Mutations in a minibinder against an alphaproteobacterial DUF6285 domain-containing protein

Target, a DUF6285 domain-containing protein from Alphaproteobacteria: MHEAPSSQELLSSVIGFLHDVAAPQLSGQAGFHARVAANALALIGRDMALRPEAEARERSLYAQLLQADDRDLPALRQQLCGAIQRGDFDLDDPALLAALRAVTEAQLAIDQPGYSGLTP

Starting binder: SIEEKLSKLSDEQRGRFSGVMNILGPKLKEKAEAGDVDFNEVAARLIEVAAHSSIDEVIEEAIRIMKANR

The predicted pose of the binder on its target:
Amino acid sequence: MHEAPSSQELLSSVIGFLHDVAAPQLSGQAGFHARVAANALALIGRDMALRPEAEARERSLYAQLLQADDRDLPALRQQLCGAIQRGDFDLDDPALLAALRAVTEAQLAIDQPGYSGLTP
Amino acid sequence: SIEEKLSKLSDEQRGRFSGVMNILGPKLKEKAEAGDVDFNEVAARLIEVAAHSSIDEVIEEAIRIMKANR
């Protein structure tokens, strides 16, 4: 039997305390700082939960577009941008657009979870 | 200034711009530092598209600019 909470469960508990309990009961700067702290921890939590899959998807999409090894994300990013600059893709290549959209959306889920530009 | 233009956007409009700049921004900046484009003009154009159009259209415009003189 394992009753220890995960890192994500611990983080959610602290965020919930700051946002739902501490901030509403504090006034002025203390309340503001509690909300800022909760928001910062929420960003960290999303980064921990989502970043590994987001980077794996980015690597895979870029490797497929470039027909390159799916290994070194910084190198793939540099290669893709170079290929775009050289004109290796048609102006509105649907595979390129779809890949860049997917990567952008994954990053926005971490950075700006309320982003709604994906739906009407 | 660019900062002023960004401050006038909604969070959603800024997300369109910032999301695209996260991926393509470093190369657009490299291109500007090489003298191939003016970064302020590029940023202003992408902000304008982000204010009125979908993230897809921001991506397409950034690609157009990256391909140079189009």

All structures and binding outcomes described here were computed, not measured.

Trial 1. Carrying Glu12→Leu and Ile59→Gln, the binder was predicted to be far weaker than the starting design, the initial running best. Glu12, in binder helix 2, had packed against target Tyr115 and hydrogen-bonded to Ser116 and the Gly117 backbone. Binder Ile59, in helix 4, had rested on target Leu100 and Arg101. The variant could not be placed reliably; lost hydrogen bonds, a polar amide beside Leu100, or both may have been responsible.

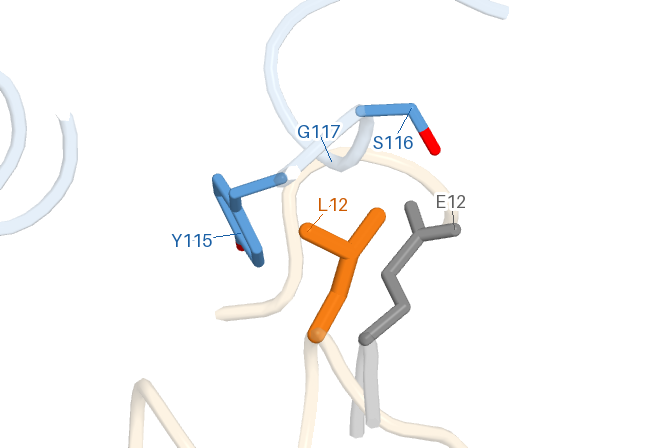
Glu12→Leu overlaid on the earlier pose, with the old side chain gray, the new one orange and target Tyr115, Ser116 and Gly117 blue. These views use one predicted model apiece and draw its polar contacts as dashes; the description keeps to bonds found in a majority of the models.

Trial 2. With Gly15→Asn and Arg64→Glu, predicted binding went down. Gly15 in helix 2 had grazed target Leu108 and Gln112, while Arg64 in helix 4 had lain against target Leu91. No dependable complex emerged, so crowding at position 15 and charge reversal at position 64 both remained possible causes.

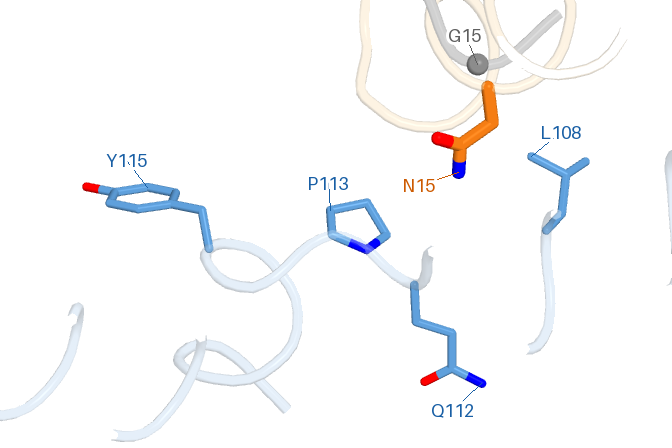
Gly15→Asn with target Leu108, Gln112, Pro113 and Tyr115.

Trial 3. The binder with Glu60→Asp was a far weaker predicted hit than the running best. Glu60 in helix 4 had packed against target Leu97, whereas the variant had no well-defined binding mode. Aspartate keeps the charge but is one methylene shorter, suggesting that this position needed length to reach the leucine.

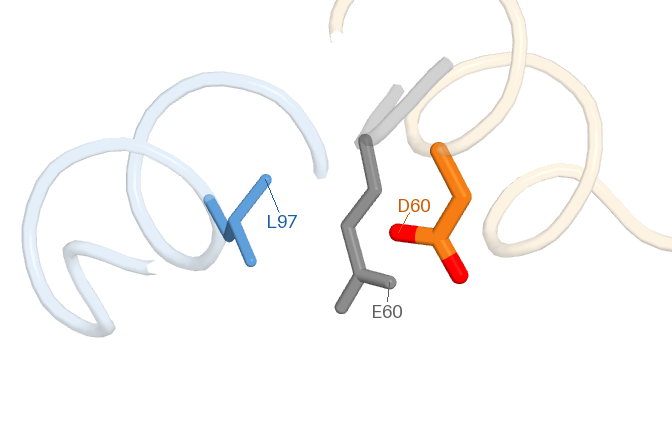
Glu60→Asp with target Leu97.

Trial 4. Modelling indicated that Asp56→Tyr greatly weakened the interface. Asp56 in helix 4 had packed against target Arg101 and formed a salt bridge with it. The variant's placement was uncertain, but a bulky aromatic ring may have fitted this site poorly.

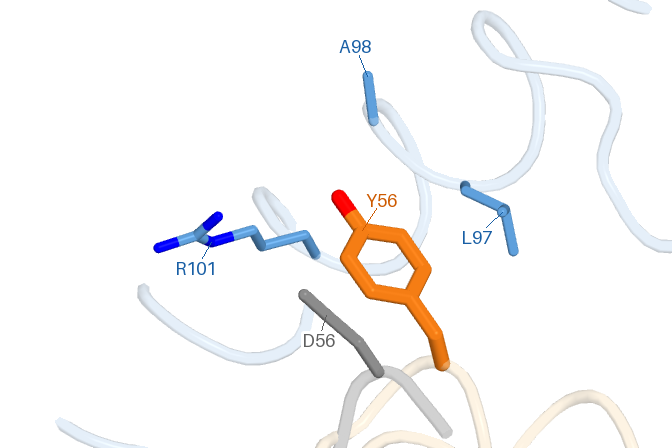
Asp56→Tyr with target Leu97, Ala98 and Arg101.

Trial 5. If made, Asp11→Ile was expected to leave binding essentially untouched. Asp11 in helix 2 had only brushed target Gln112, and isoleucine made similarly faint contact with Gln112, Gly114 and Tyr115. The position seemed too peripheral for a hydrophobic side chain to help, and the mutation was not kept.

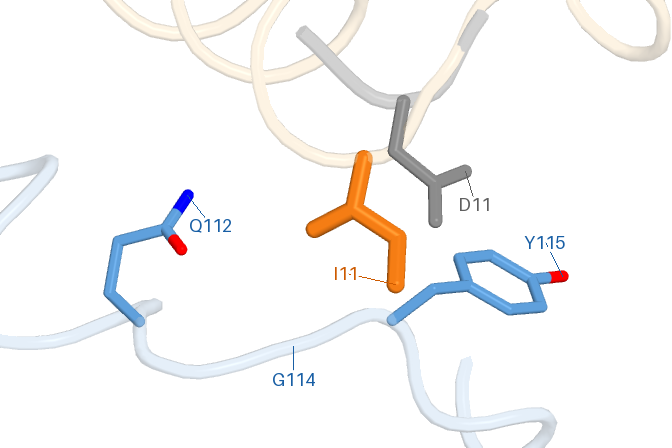
Asp11→Ile with target Gln112, Gly114 and Tyr115.

Trial 6. Carrying Asp56→Glu, the binder was predicted to be about as strong as the running best. Glutamate preserved both the packing and the salt bridge with target Arg101, so the extra methylene was apparently accommodated without benefit. The binder kept Asp56.

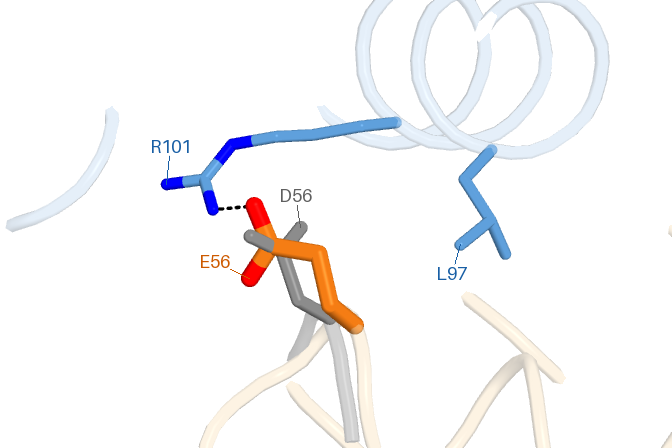
Asp56→Glu with target Leu97 and Arg101.

Trial 7. With Asp56→Trp and Met66→Ile, computed binding fell sharply. Asp56 had paired with target Arg101, and Met66 in helix 4 had lain against target Cys81, Ile84 and Gln85. No reliable arrangement was found. The result echoed that of tyrosine at position 56, although the β-branched isoleucine could also have contributed.

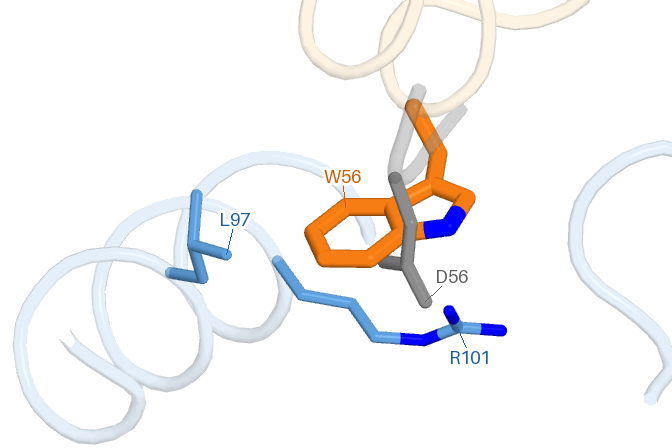
Asp56→Trp with target Leu97 and Arg101.

Trial 8. The binder with Gly19→Ser was predicted to be comparable to the running best. Gly19 in helix 2 had skimmed target Thr104 and Leu108; serine packed against both and against Gln107. Binder Asp11 also gained a backbone hydrogen bond to target Gln112, and binder Lys27 met target Gln85. These added contacts brought no evident advantage, and serine was not retained.

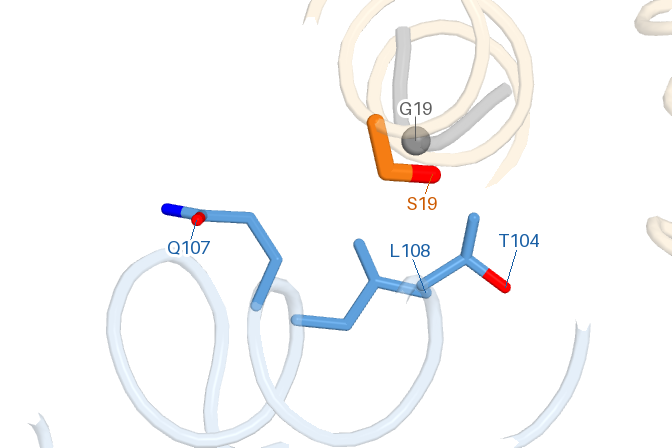
Gly19→Ser with target Thr104, Gln107 and Leu108.

Trial 9. According to the model, Asp11→Leu with Gly19→Asp severely weakened the interface. The original residues had made only light contacts, Asp11 with target Gln112 and Gly19 with target Thr104 and Leu108, and the variant could not be positioned with confidence. Since position 11 had tolerated isoleucine, a carboxylate near Leu108 was the likelier cause, though it was not tested alone.

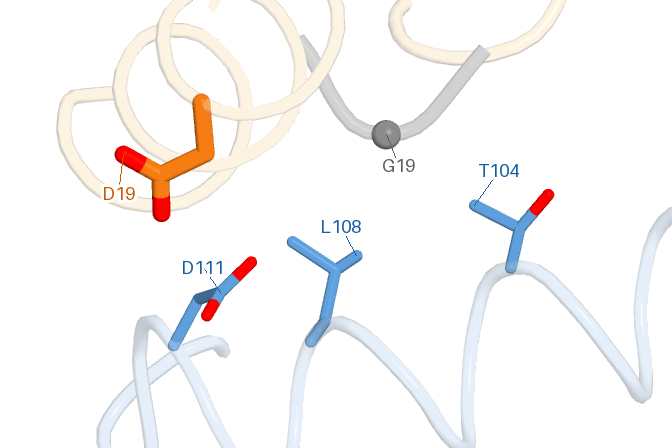
Gly19→Asp overlaid on the earlier pose, with target Thr104, Leu108 and Asp111.

Trial 10. Introducing Lys27→Glu and Arg64→Lys was expected to leave binding much as it was. Glu27 in helix 2 kept the contact with target Cys81 and added packing and a hydrogen bond with Gln85. Binder Lys64 lay against target Leu91, as arginine had. Both sites may have relied more on aliphatic stems than on end groups. The starting design remained the running best.

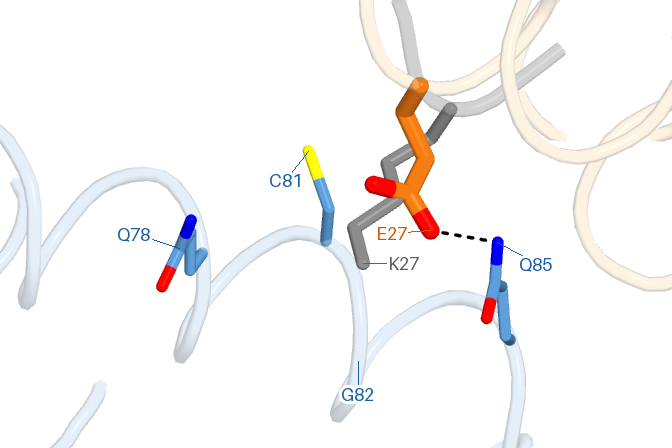
Lys27→Glu with target Gln78, Cys81, Gly82 and Gln85.

Trial 11. Carrying Glu60→Lys, the binder was predicted to be stronger than the running best. Lysine maintained the packing against target Leu97 and also reached Asp92, while binder Ile55 gained contact with target Arg101. Its long chain plausibly supplied the reach that aspartate lacked, with a charge better suited to the acidic Asp92. The mutation was carried forward.

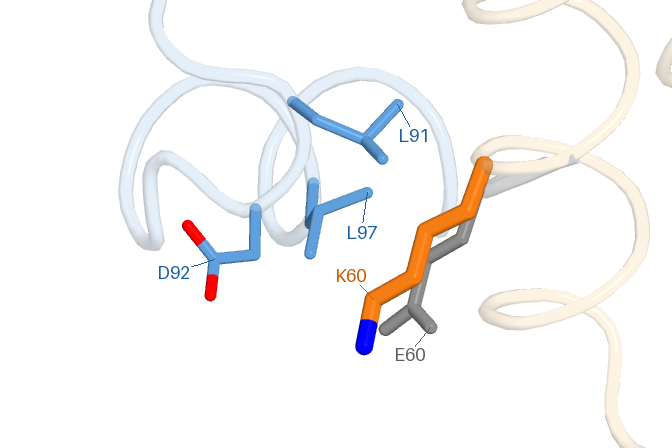
Glu60→Lys with target Leu91, Asp92 and Leu97.

Trial 12. With Arg14→Leu and Asp56→Tyr, predicted binding dropped steeply. Arg14 in helix 2 had made no persistent target contact, whereas binder Asp56 had formed the salt bridge to target Arg101. The variant gave no trustworthy complex. Tyrosine alone had been very damaging in trial 4 and was probably responsible again.

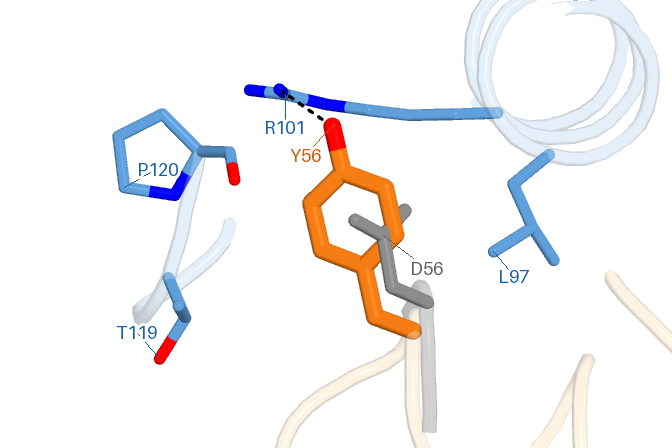
Asp56→Tyr with target Leu97, Arg101, Thr119 and Pro120.

Trial 13. The binder with Asp11→Met and Asp56→Leu was modelled as a hit comparable to the running best. Met11 still only grazed target Gln112, while Leu56 gave up target Arg101 for packing against Leu97. Binder Arg16 gained contact with target Tyr115, and binder Ile59 lost contact with target Leu97. The salt bridge thus appeared dispensable here, pointing to aromatic bulk as the earlier problem at position 56. Neither mutation was kept.

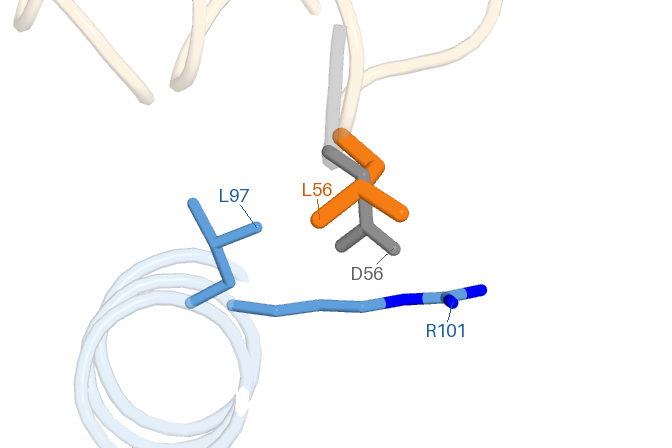
Asp56→Leu with target Leu97 and Arg101.

Trial 14. Modelling indicated that Ile59→Phe strengthened the interface. Isoleucine had touched target Leu97, Leu100 and Arg101, whereas phenylalanine packed against Leu100 alone. The ring may have covered that hydrophobic side chain more snugly, although the contacts alone did not explain the gain. Phe59 joined Lys60 in the running best.

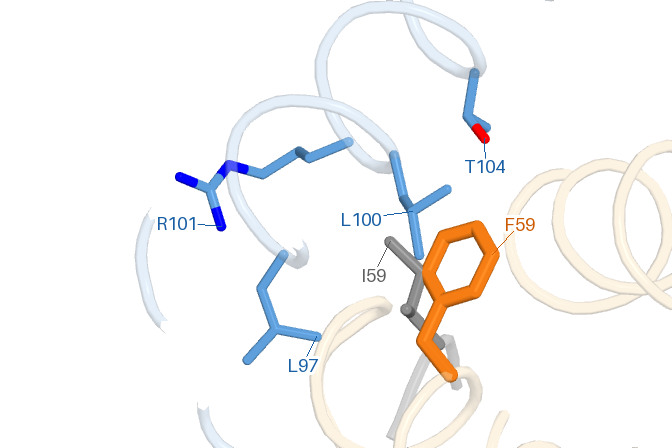
Ile59→Phe with target Leu97, Leu100, Arg101 and Thr104.

Trial 15. If made, Ile55→Pro was expected to have little effect on binding. Ile55 in helix 4 had rested on target Arg101 and Thr104, and proline made no lasting contact. Binder Lys60, however, gained a salt bridge with target Asp92, which may have offset the loss. Proline was not carried forward.

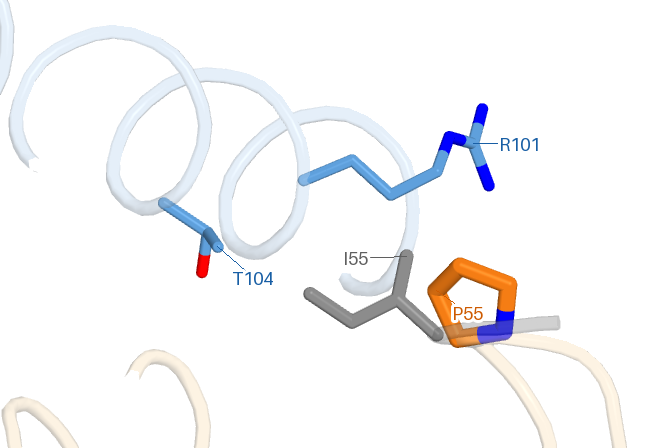
Ile55→Pro with target Arg101 and Thr104.

Trial 16. Carrying Ile23→Phe, the binder was predicted to be far weaker than the running best. Ile23 in helix 2 had sat against target Leu100 and Val103. Phenylalanine kept Leu100, lost Val103 and extended to target Tyr62, Leu80 and Cys81. Despite its wider reach, the ring was probably too large to let the helix seat well.

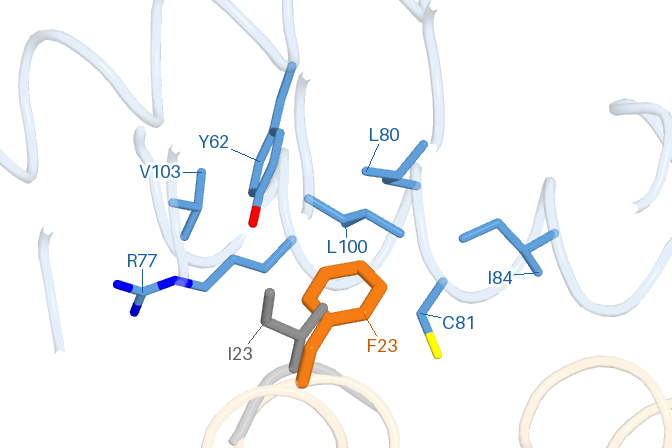
Ile23→Phe with target Tyr62, Leu80, Cys81, Leu100 and Val103 among the residues drawn.

Trial 17. With Ile63→Asn and Met66→Thr, computed binding went far down. In helix 4, Ile63 had packed against target Ile84 and Leu91, and Met66 against target Ile84. The variant had no reliable bound structure. Small polar side chains presumably covered this hydrophobic patch poorly, but their separate effects were unresolved.

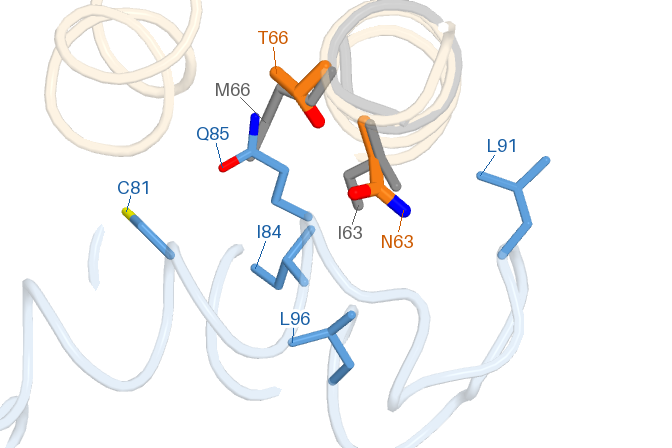
Ile63→Asn and Met66→Thr overlaid on the earlier pose, with target Cys81, Ile84, Gln85, Leu91 and Leu96.

Trial 18. The binder with Lys31→Met and Lys67→Gln was a stronger predicted hit than the running best. Lys31 in helix 2 had lacked stable target contact, and methionine merely brushed target Gln85. Gln67 in helix 4 kept lysine's packing against Gln85 and added hydrogen bonds to the backbone of target Ile84 and Phe89. An amide can both donate and accept such bonds, making Gln67 the more plausible contributor, although neither mutation was tested alone. Both were kept.

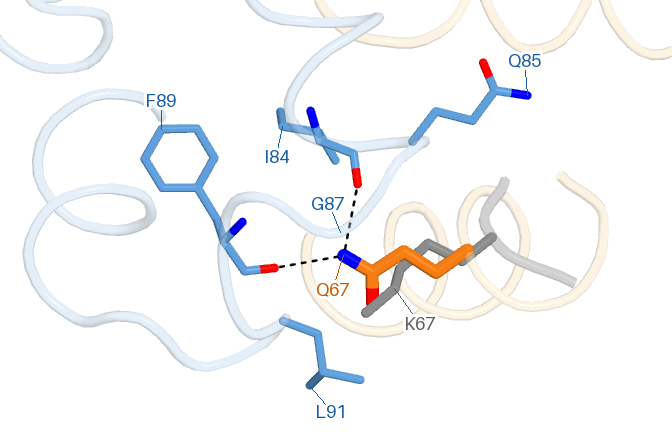
Lys67→Gln with target Ile84, Gln85, Gly87, Phe89 and Leu91.

The best design overall combined Lys31→Met, Ile59→Phe, Glu60→Lys and Lys67→Gln. It was predicted to bind far better than the starting design, through a confidently modelled interface.

Final binder: SIEEKLSKLSDEQRGRFSGVMNILGPKLKEMAEAGDVDFNEVAARLIEVAAHSSIDEVFKEAIRIMQANR

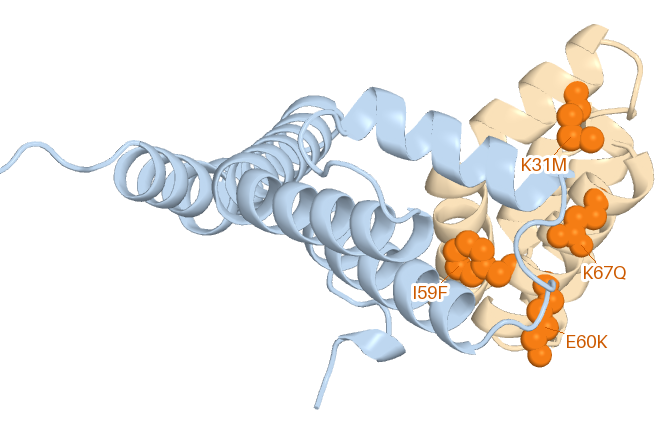
The final complex, with the target pale blue, the binder pale orange and side chains that differ from the start as orange spheres.

Taken together, the predictions favored a hydrophobic center formed by binder helices 2 and 4: Ile23 against target Leu100 and Val103, an aromatic Phe59 on target Leu100, and nonpolar Ile63 and Met66 over the patch containing target Ile84 and Leu91. Around it, they favored a long, positive side chain at binder position 60, spanning target Leu97 and Asp92, and probably an amide at position 67 to meet the target backbone. Binder Glu12 retained its contacts with target Tyr115 and Ser116, although its contribution was never isolated. Binder positions 11, 27, 55 and 64 each tolerated some substitution, position 19 accepted glycine or serine, and position 56 accepted an acid or leucine.

The predictions disfavored aromatic rings at binder positions 23 and 56 and a short acid at position 60. Less certainly, because the evidence came from paired mutations, they also argued against an acid at position 19 and polar residues at positions 59, 63 and 66.